A binder for this site had to solve a problem of mixed chemistry: the target's helices set acidic and basic side chains, which are costly to strip of water, right beside small hydrophobic patches. The target was a Streptomyces protein containing an RNA polymerase sigma-70 region 4 domain, and the binder was a nanobody. Every structure and every effect on binding described here was predicted by computation, not measured.

Target sequence: MATQDDVKKIRKDYDEALAGAEVARAKALAQAADQMPQKDIIEATGYSRETVRRIIIEGRKLLATEG

Starting nanobody: QVQLQESGGGLVQAGGSLRLSCAASGRTSSLIIEGWFRQAPGKEREFVAAISRLSGRTYDADSVKGRFAISRDNAKNTVYLQMNSLKPEDTAVYYCAATKEGGRFYSAESYNYWGQGTQVTVSS

Co-folded model of the target and the binder:
Amino acid sequence: MATQDDVKKIRKDYDEALAGAEVARAKALAQAADQMPQKDIIEATGYSRETVRRIIIEGRKLLATEG
Amino acid sequence: QVQLQESGGGLVQAGGSLRLSCAASGRTSSLIIEGWFRQAPGKEREFVAAISRLSGRTYDADSVKGRFAISRDNAKNTVYLQMNSLKPEDTAVYYCAATKEGGRFYSAESYNYWGQGTQVTVSS
Repeated sequence: MATQDDVKKIRKDYDEALAGAEVARAKALAQAADQMPQKDIIEATGYSRETVRRIIIEGRKLLATEG
Repeated sequence: QVQLQESGGGLVQAGGSLRLSCAASGRTSSLIIEGWFRQAPGKEREFVAAISRLSGRTYDADSVKGRFAISRDNAKNTVYLQMNSLKPEDTAVYYCAATKEGGRFYSAESYNYWGQGTQVTVSS
């Protein structure tokens, strides 16, 4: 039988998974940008040009600190 | 490294407001989540609020929802915790924290960097 605490955990798990996915996406798109033009990433993802640009910048920052 | 420095703590009457600040310095460009935890005497450190540097999403503990608001000033590299409608139960040492790993950001164990803490005391 599910409890309110079980449901709160579902929400928290989702929040954390989404944040993790955002990190992974940023790194992956930054790596892709080293292999193809940004216009191809925009077309393939369907994200706006500004969204792609911002995500790639952040992903490059994250990858640089792993160095 | 990253250094976090809290300010803004103090004594305030119940129902009052206080704004905490957390200034970050050092190699801050890789931080992903910034947040606040608190610890009352004899209790475990408790999640209060967090904000994502990537998405700007904010997350609040149920006990402070609607009363506290986390925000970030990117130009100043500073995170704020606006605390309204304060209750004696909010009395605690408040810690600023930051992590380079998304992960389990509701859990204190996921945070790599911590400030020294600032005391907030709410009197009735």

Numbering runs sequentially along each chain, not by an antibody scheme. All mutations were in the nanobody, and each candidate was built from and compared with the reference, the best design so far.

The first candidate was I32→A/L54→R/R57→M/Y106→R. I32 in CDR1 had rested on target V23 and L62. In CDR2, L54 had touched target V23 and E58, and R57 had paired with target E22. Y106 in CDR3 had lain against target K12, D15 and E16. The candidate ranked far lower, and no reliable binding mode emerged, perhaps because all three loops were disturbed together.

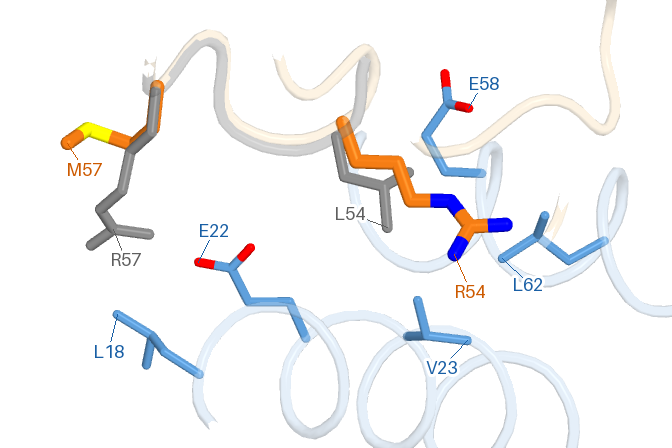
L54→R/R57→M overlaid on the reference pose, with old side chains gray, new ones orange, and target L18, E22, V23, E58 and L62 blue. Only one of the repeated predictions is pictured each time, with dashes for its possible hydrogen bonds; the text follows the consensus of the predictions, so the two can differ.

In Y59→S/F105→A/S107→D, Y59 of CDR2 had touched target D15, while in CDR3 F105 had covered target D15, E16 and A19 and S107 had grazed E16. It was far inferior by the score and could not be placed with confidence. Removing two rings while adding a carboxylate near an acidic patch was a plausible cause.

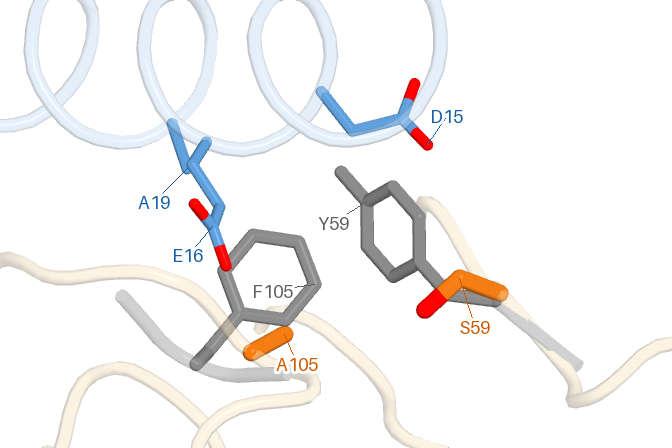
F105→A/Y59→S overlaid on the reference pose near target D15, E16 and A19.

I32→V/R53→W/G103→S changed the isoleucine on target V23 and L62, a CDR2 arginine without a steady partner, and a CDR3 glycine skimming target E16. The ranking was essentially unchanged. V32 kept only target V23, and the other two gained nothing, so the interface apparently tolerated this small loss.

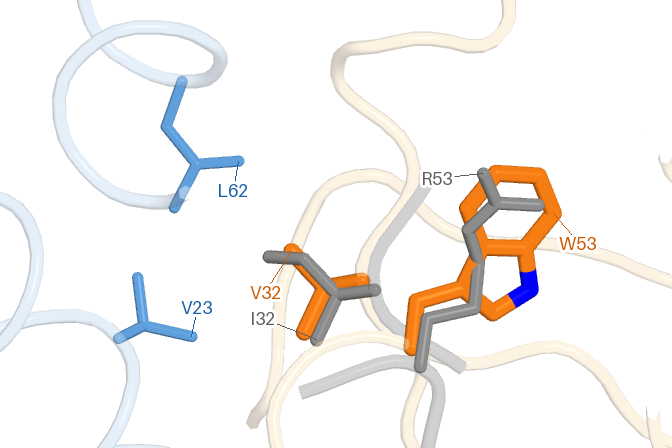
I32→V/R53→W with target V23 and L62.

Next came S30→E/R57→F/N112→L. S30 in CDR1 had touched target T65, R57 had formed a salt bridge with target E22, and N112 in CDR3 had no steady contact. This candidate ranked lower. E30 still met target T65, but F57 only brushed target L18, and binder R104 let go of target E16. The lost charge pairs probably contributed.

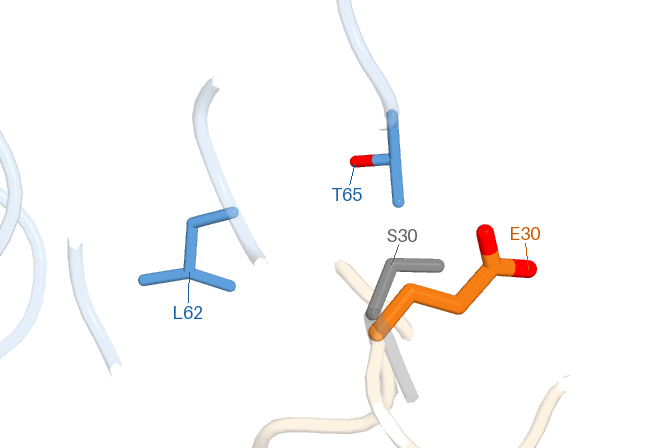
S30→E with target L62 and T65.

L54→I altered the leucine that lay on target V23 and E58 and made a backbone hydrogen bond to target R54. It ranked higher and became the reference. I54 kept that bond and target V23, exchanging E58 for L62. Since the two side chains are isomers, the gain likely came from shape: isoleucine branches closer to the backbone.

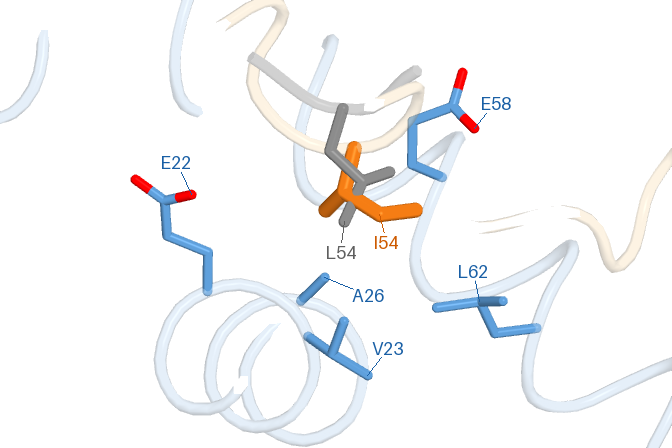
L54→I among target E22, V23, A26, E58 and L62.

S30→E/I32→V/F105→V involved the serine on target T65, the isoleucine now on target V23 alone, and the ring across target D15, E16 and A19. By the score, it was inferior. E30 and V32 stayed in contact, but V105 held only target E16, and binder R104 lost its bridge to target D13. Valine may have been too small to cover the helix, although it was not tested alone.

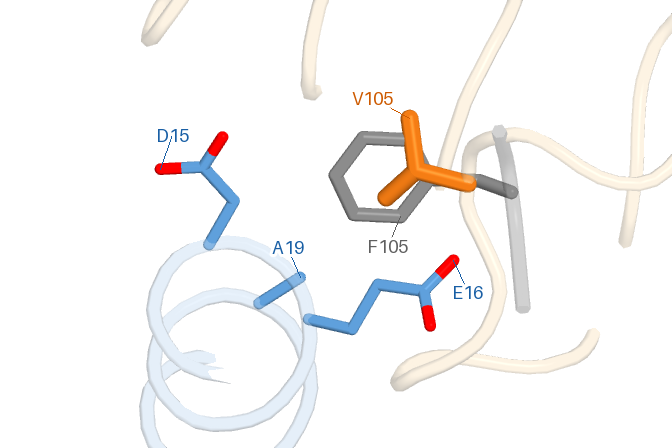
F105→V beside target D15, E16 and A19.

S29→A/E34→M/S52→T/S55→D spanned CDR1 and CDR2. S29 had grazed target K61 and T65, E34 and S52 had lacked steady contacts, and S55 had hydrogen-bonded to target E22. The candidate was superior by the score, and all four mutations were carried forward. T52 now hydrogen-bonded to target E22, D55 formed salt bridges with target R25 and R54, and binder R53 engaged target E58 and L62. Binder I54 moved from target V23 and L62 onto E22. The target's arginines plausibly offset the repulsion between D55 and target E22.

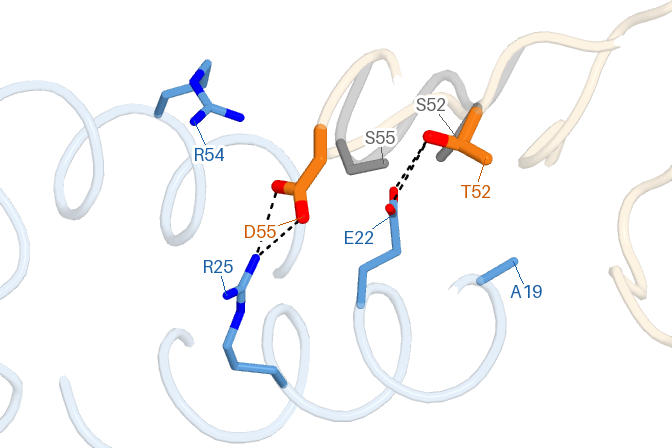
S55→D/S52→T with target A19, E22, R25 and R54.

T99→I/R104→K/S110→G lay within CDR3. Only R104 had steady contacts, bridging target D13 and E16 while sitting near the like-charged target K9. Ranking higher, this candidate became the reference. K104 packed and paired with target E16, while D55 lost its bridge to target R54. Less repulsion from target K9 may have helped, as might a change in loop shape from the other mutations.

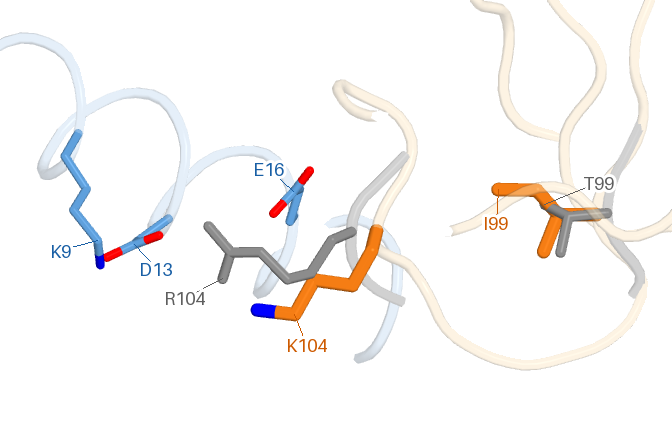
R104→K/T99→I with target K9, D13 and E16.

T52→Q replaced the threonine hydrogen-bonded to target E22. It ranked far lower. Q52 merely skimmed target A19 and E22, and D55 lost its backbone bond to target E22. Although salt bridges appeared elsewhere, the longer side chain seemed to unsettle a closely fitted loop.

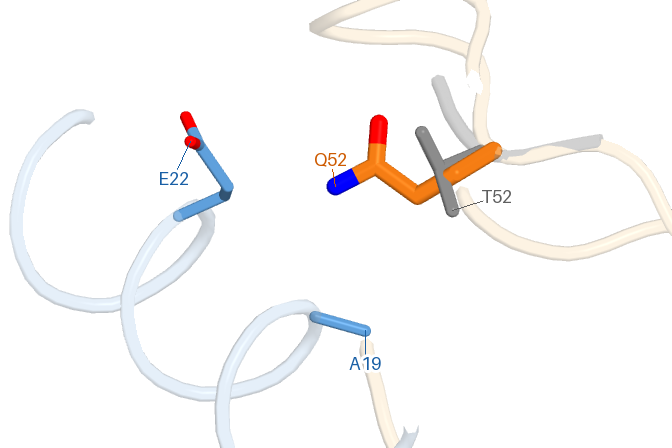
T52→Q beside target A19 and E22.

Before R57→K/G103→K/F105→H, R57 had engaged target L18 and E22, G103 had grazed target E16, and F105 had covered target D15, E16 and A19. The result was far inferior by the score, with no dependable pose to explain why. Offering basic groups to an acidic surface was apparently not enough.

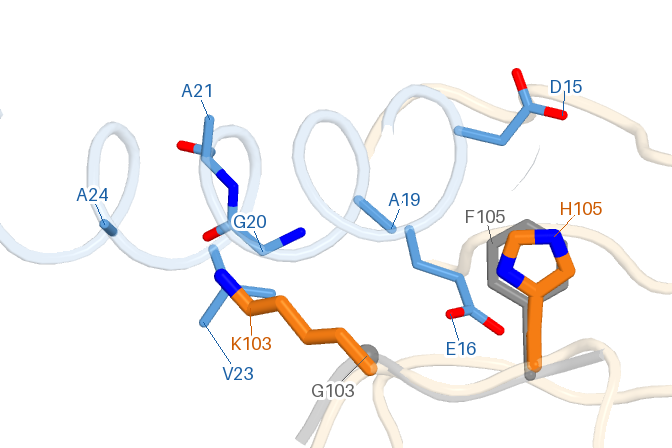
F105→H/G103→K overlaid on the reference pose near target D15, E16, A19 and G20.

A29→S/I54→L/D55→S/K104→R restored four starting residues. A29 had brushed target L62 and T65, I54 had touched target E22, A26 and E58, and D55 and K104 had paired with target R25 and E16, respectively. It ranked lower. Both salt bridges vanished, along with the backbone bond to target R54 and T52's bond to target E22, suggesting that this polar network mattered.

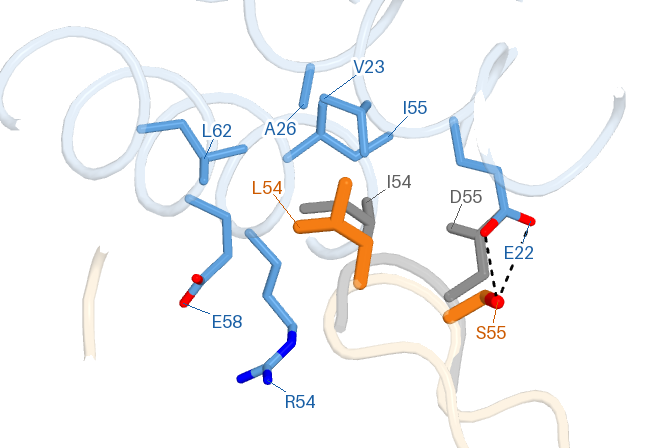
I54→L/D55→S with target E22, V23, A26, R54, E58 and L62.

In D55→S/R57→F/I99→T/K104→R, I99 had no steady contact, while D55, R57 and K104 had bridged to target R25, E22 and E16. The score placed it far below the reference. S55 hydrogen-bonded to target E22 and F57 leaned on it, but this presumably could not make up for the lost bridges.

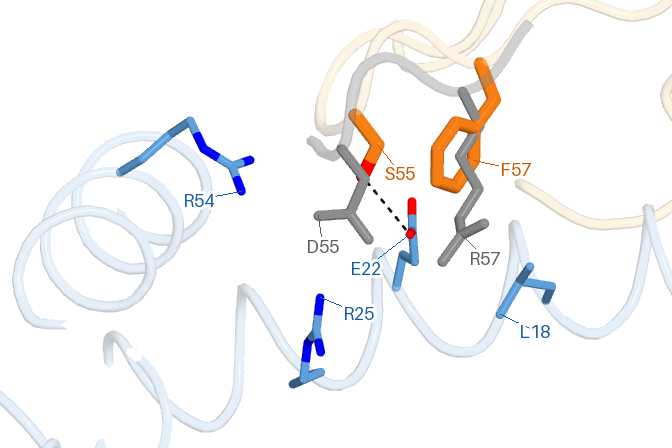
D55→S/R57→F with target L18, E22, R25 and R54.

A29→G/S30→G/D55→Q changed two residues near target T65 and the aspartate paired with target R25. It ranked far lower. Both glycines made only glancing contact, and neutral Q55 hydrogen-bonded to target R54 instead. The missing charge, a floppier CDR1, or both could have been responsible.

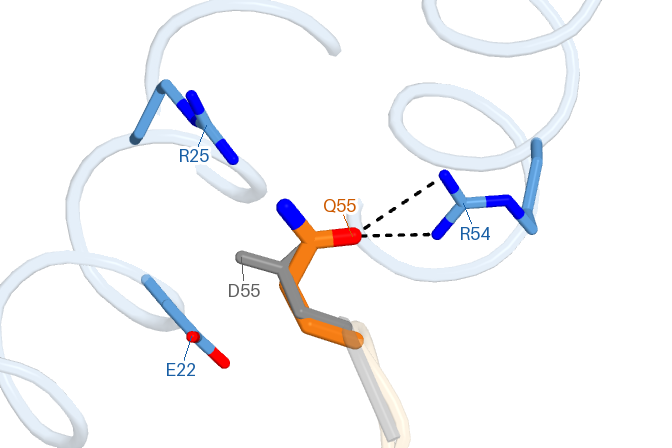
D55→Q beside target E22, R25 and R54.

I32→Y/R53→I/Y106→R followed. I32 had rested on target V23 and L62, R53 on target E58 and L62, and Y106 on target K12, D15 and E16, with a hydrogen bond to D15. By the score, it was far inferior. Y32 kept only target V23, and I53 scarcely reached target E58. R106 paired with target D15 but approached target R11, so repulsion and lost packing may have outweighed the new bridge.

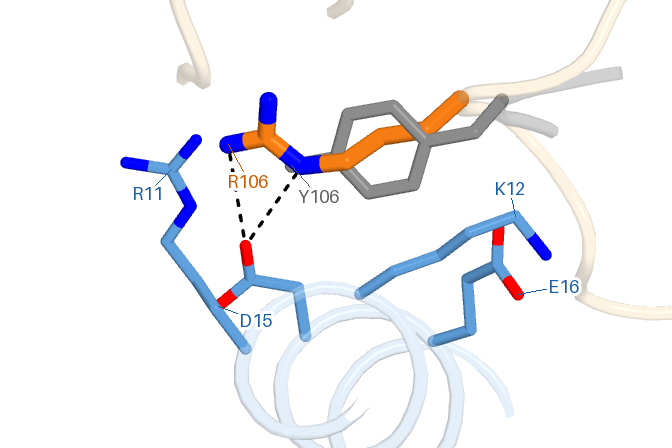
Y106→R with target R11, K12, D15 and E16.

I54→T/G103→D/Y106→Q replaced the isoleucine on target E22, A26 and E58, the glycine near target E16, and the tyrosine bonded to target D15. This candidate ranked far lower. T54 lost target E22 and A26, and Q106 lost target D15. D103 gained contact with target E16, A19 and G20, though placing one acid against another was probably costly.

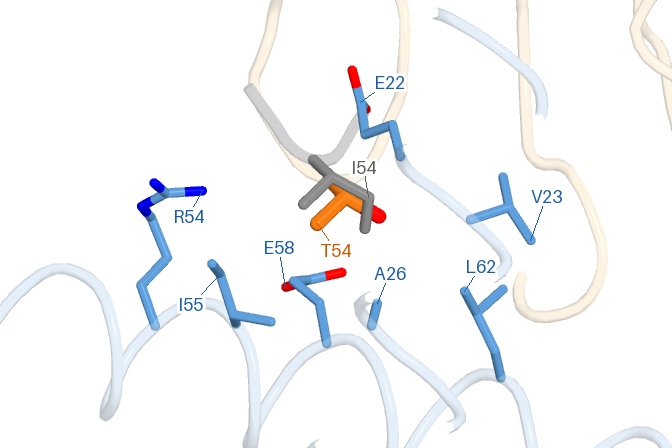
I54→T with target E22, A26, R54 and E58.

In I54→F/Y59→N/G103→S/F105→W, I54 and G103 began with those same contacts, Y59 had touched target D15, and F105 had covered target D15, E16 and A19. It was far inferior by the score. F54 spread onto target V23, G59 and L62, and S103 bonded to the backbone of target E16. However, N59 hardly reached the target, W105 lost target A19, and framework D62 lost its bridge to target R11. Broader contact in one place seemingly did not repay losses elsewhere.

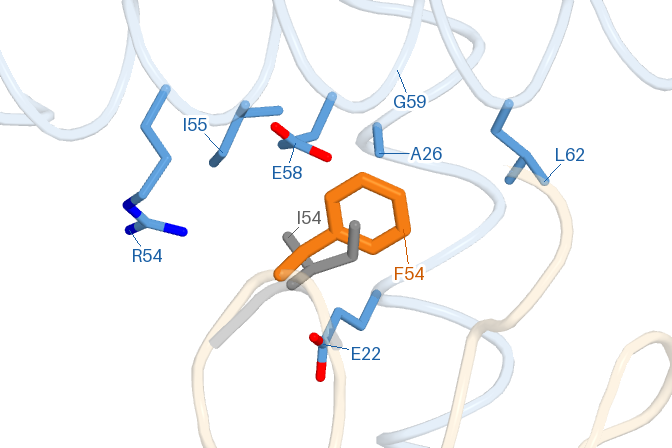
I54→F among target E22, A26, R54, E58, G59 and L62.

The best design was therefore S29→A/E34→M/S52→T/L54→I/S55→D/T99→I/R104→K/S110→G, which ranked far higher than the start and had a confidently predicted interface.

Final nanobody: QVQLQESGGGLVQAGGSLRLSCAASGRTASLIIMGWFRQAPGKEREFVAAITRIDGRTYDADSVKGRFAISRDNAKNTVYLQMNSLKPEDTAVYYCAAIKEGGKFYSAEGYNYWGQGTQVTVSS

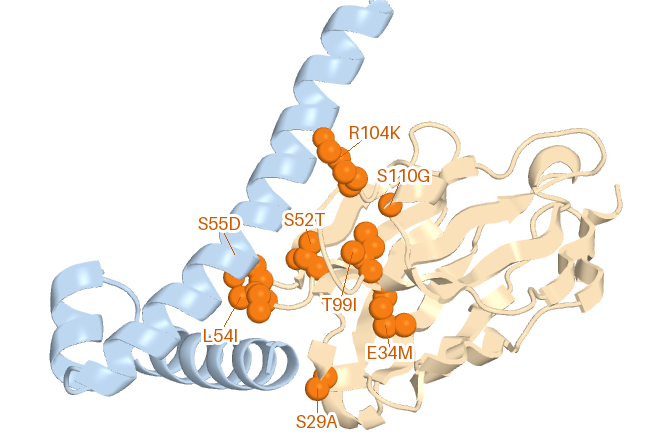
The final complex, with the target pale blue, the nanobody pale orange and the mutated side chains as orange spheres.

For this target, the predictions favored aromatic rings along the helix face bearing K12, D15, E16 and A19, supplied by binder Y59, F105 and Y106. They favored branched aliphatic side chains nearby: I32 on target V23 and L62, and I54, the only gain isolated by a single mutation, on target E22, A26 and E58. Around target E22 they preferred a short hydrogen-bonding residue at binder position 52 and arginine at 57. Binder R53, D55, D62 and K104 completed the charge pattern opposite target E58, R25, R11 and E16, respectively.

The predictions disfavored glutamine at binder position 52 and, on evidence from combined mutations only, replacing those rings, removing the charge at 55 or 57, or putting a polar or bulky residue at 54. Extra contacts were not favored when they came at the expense of this arrangement.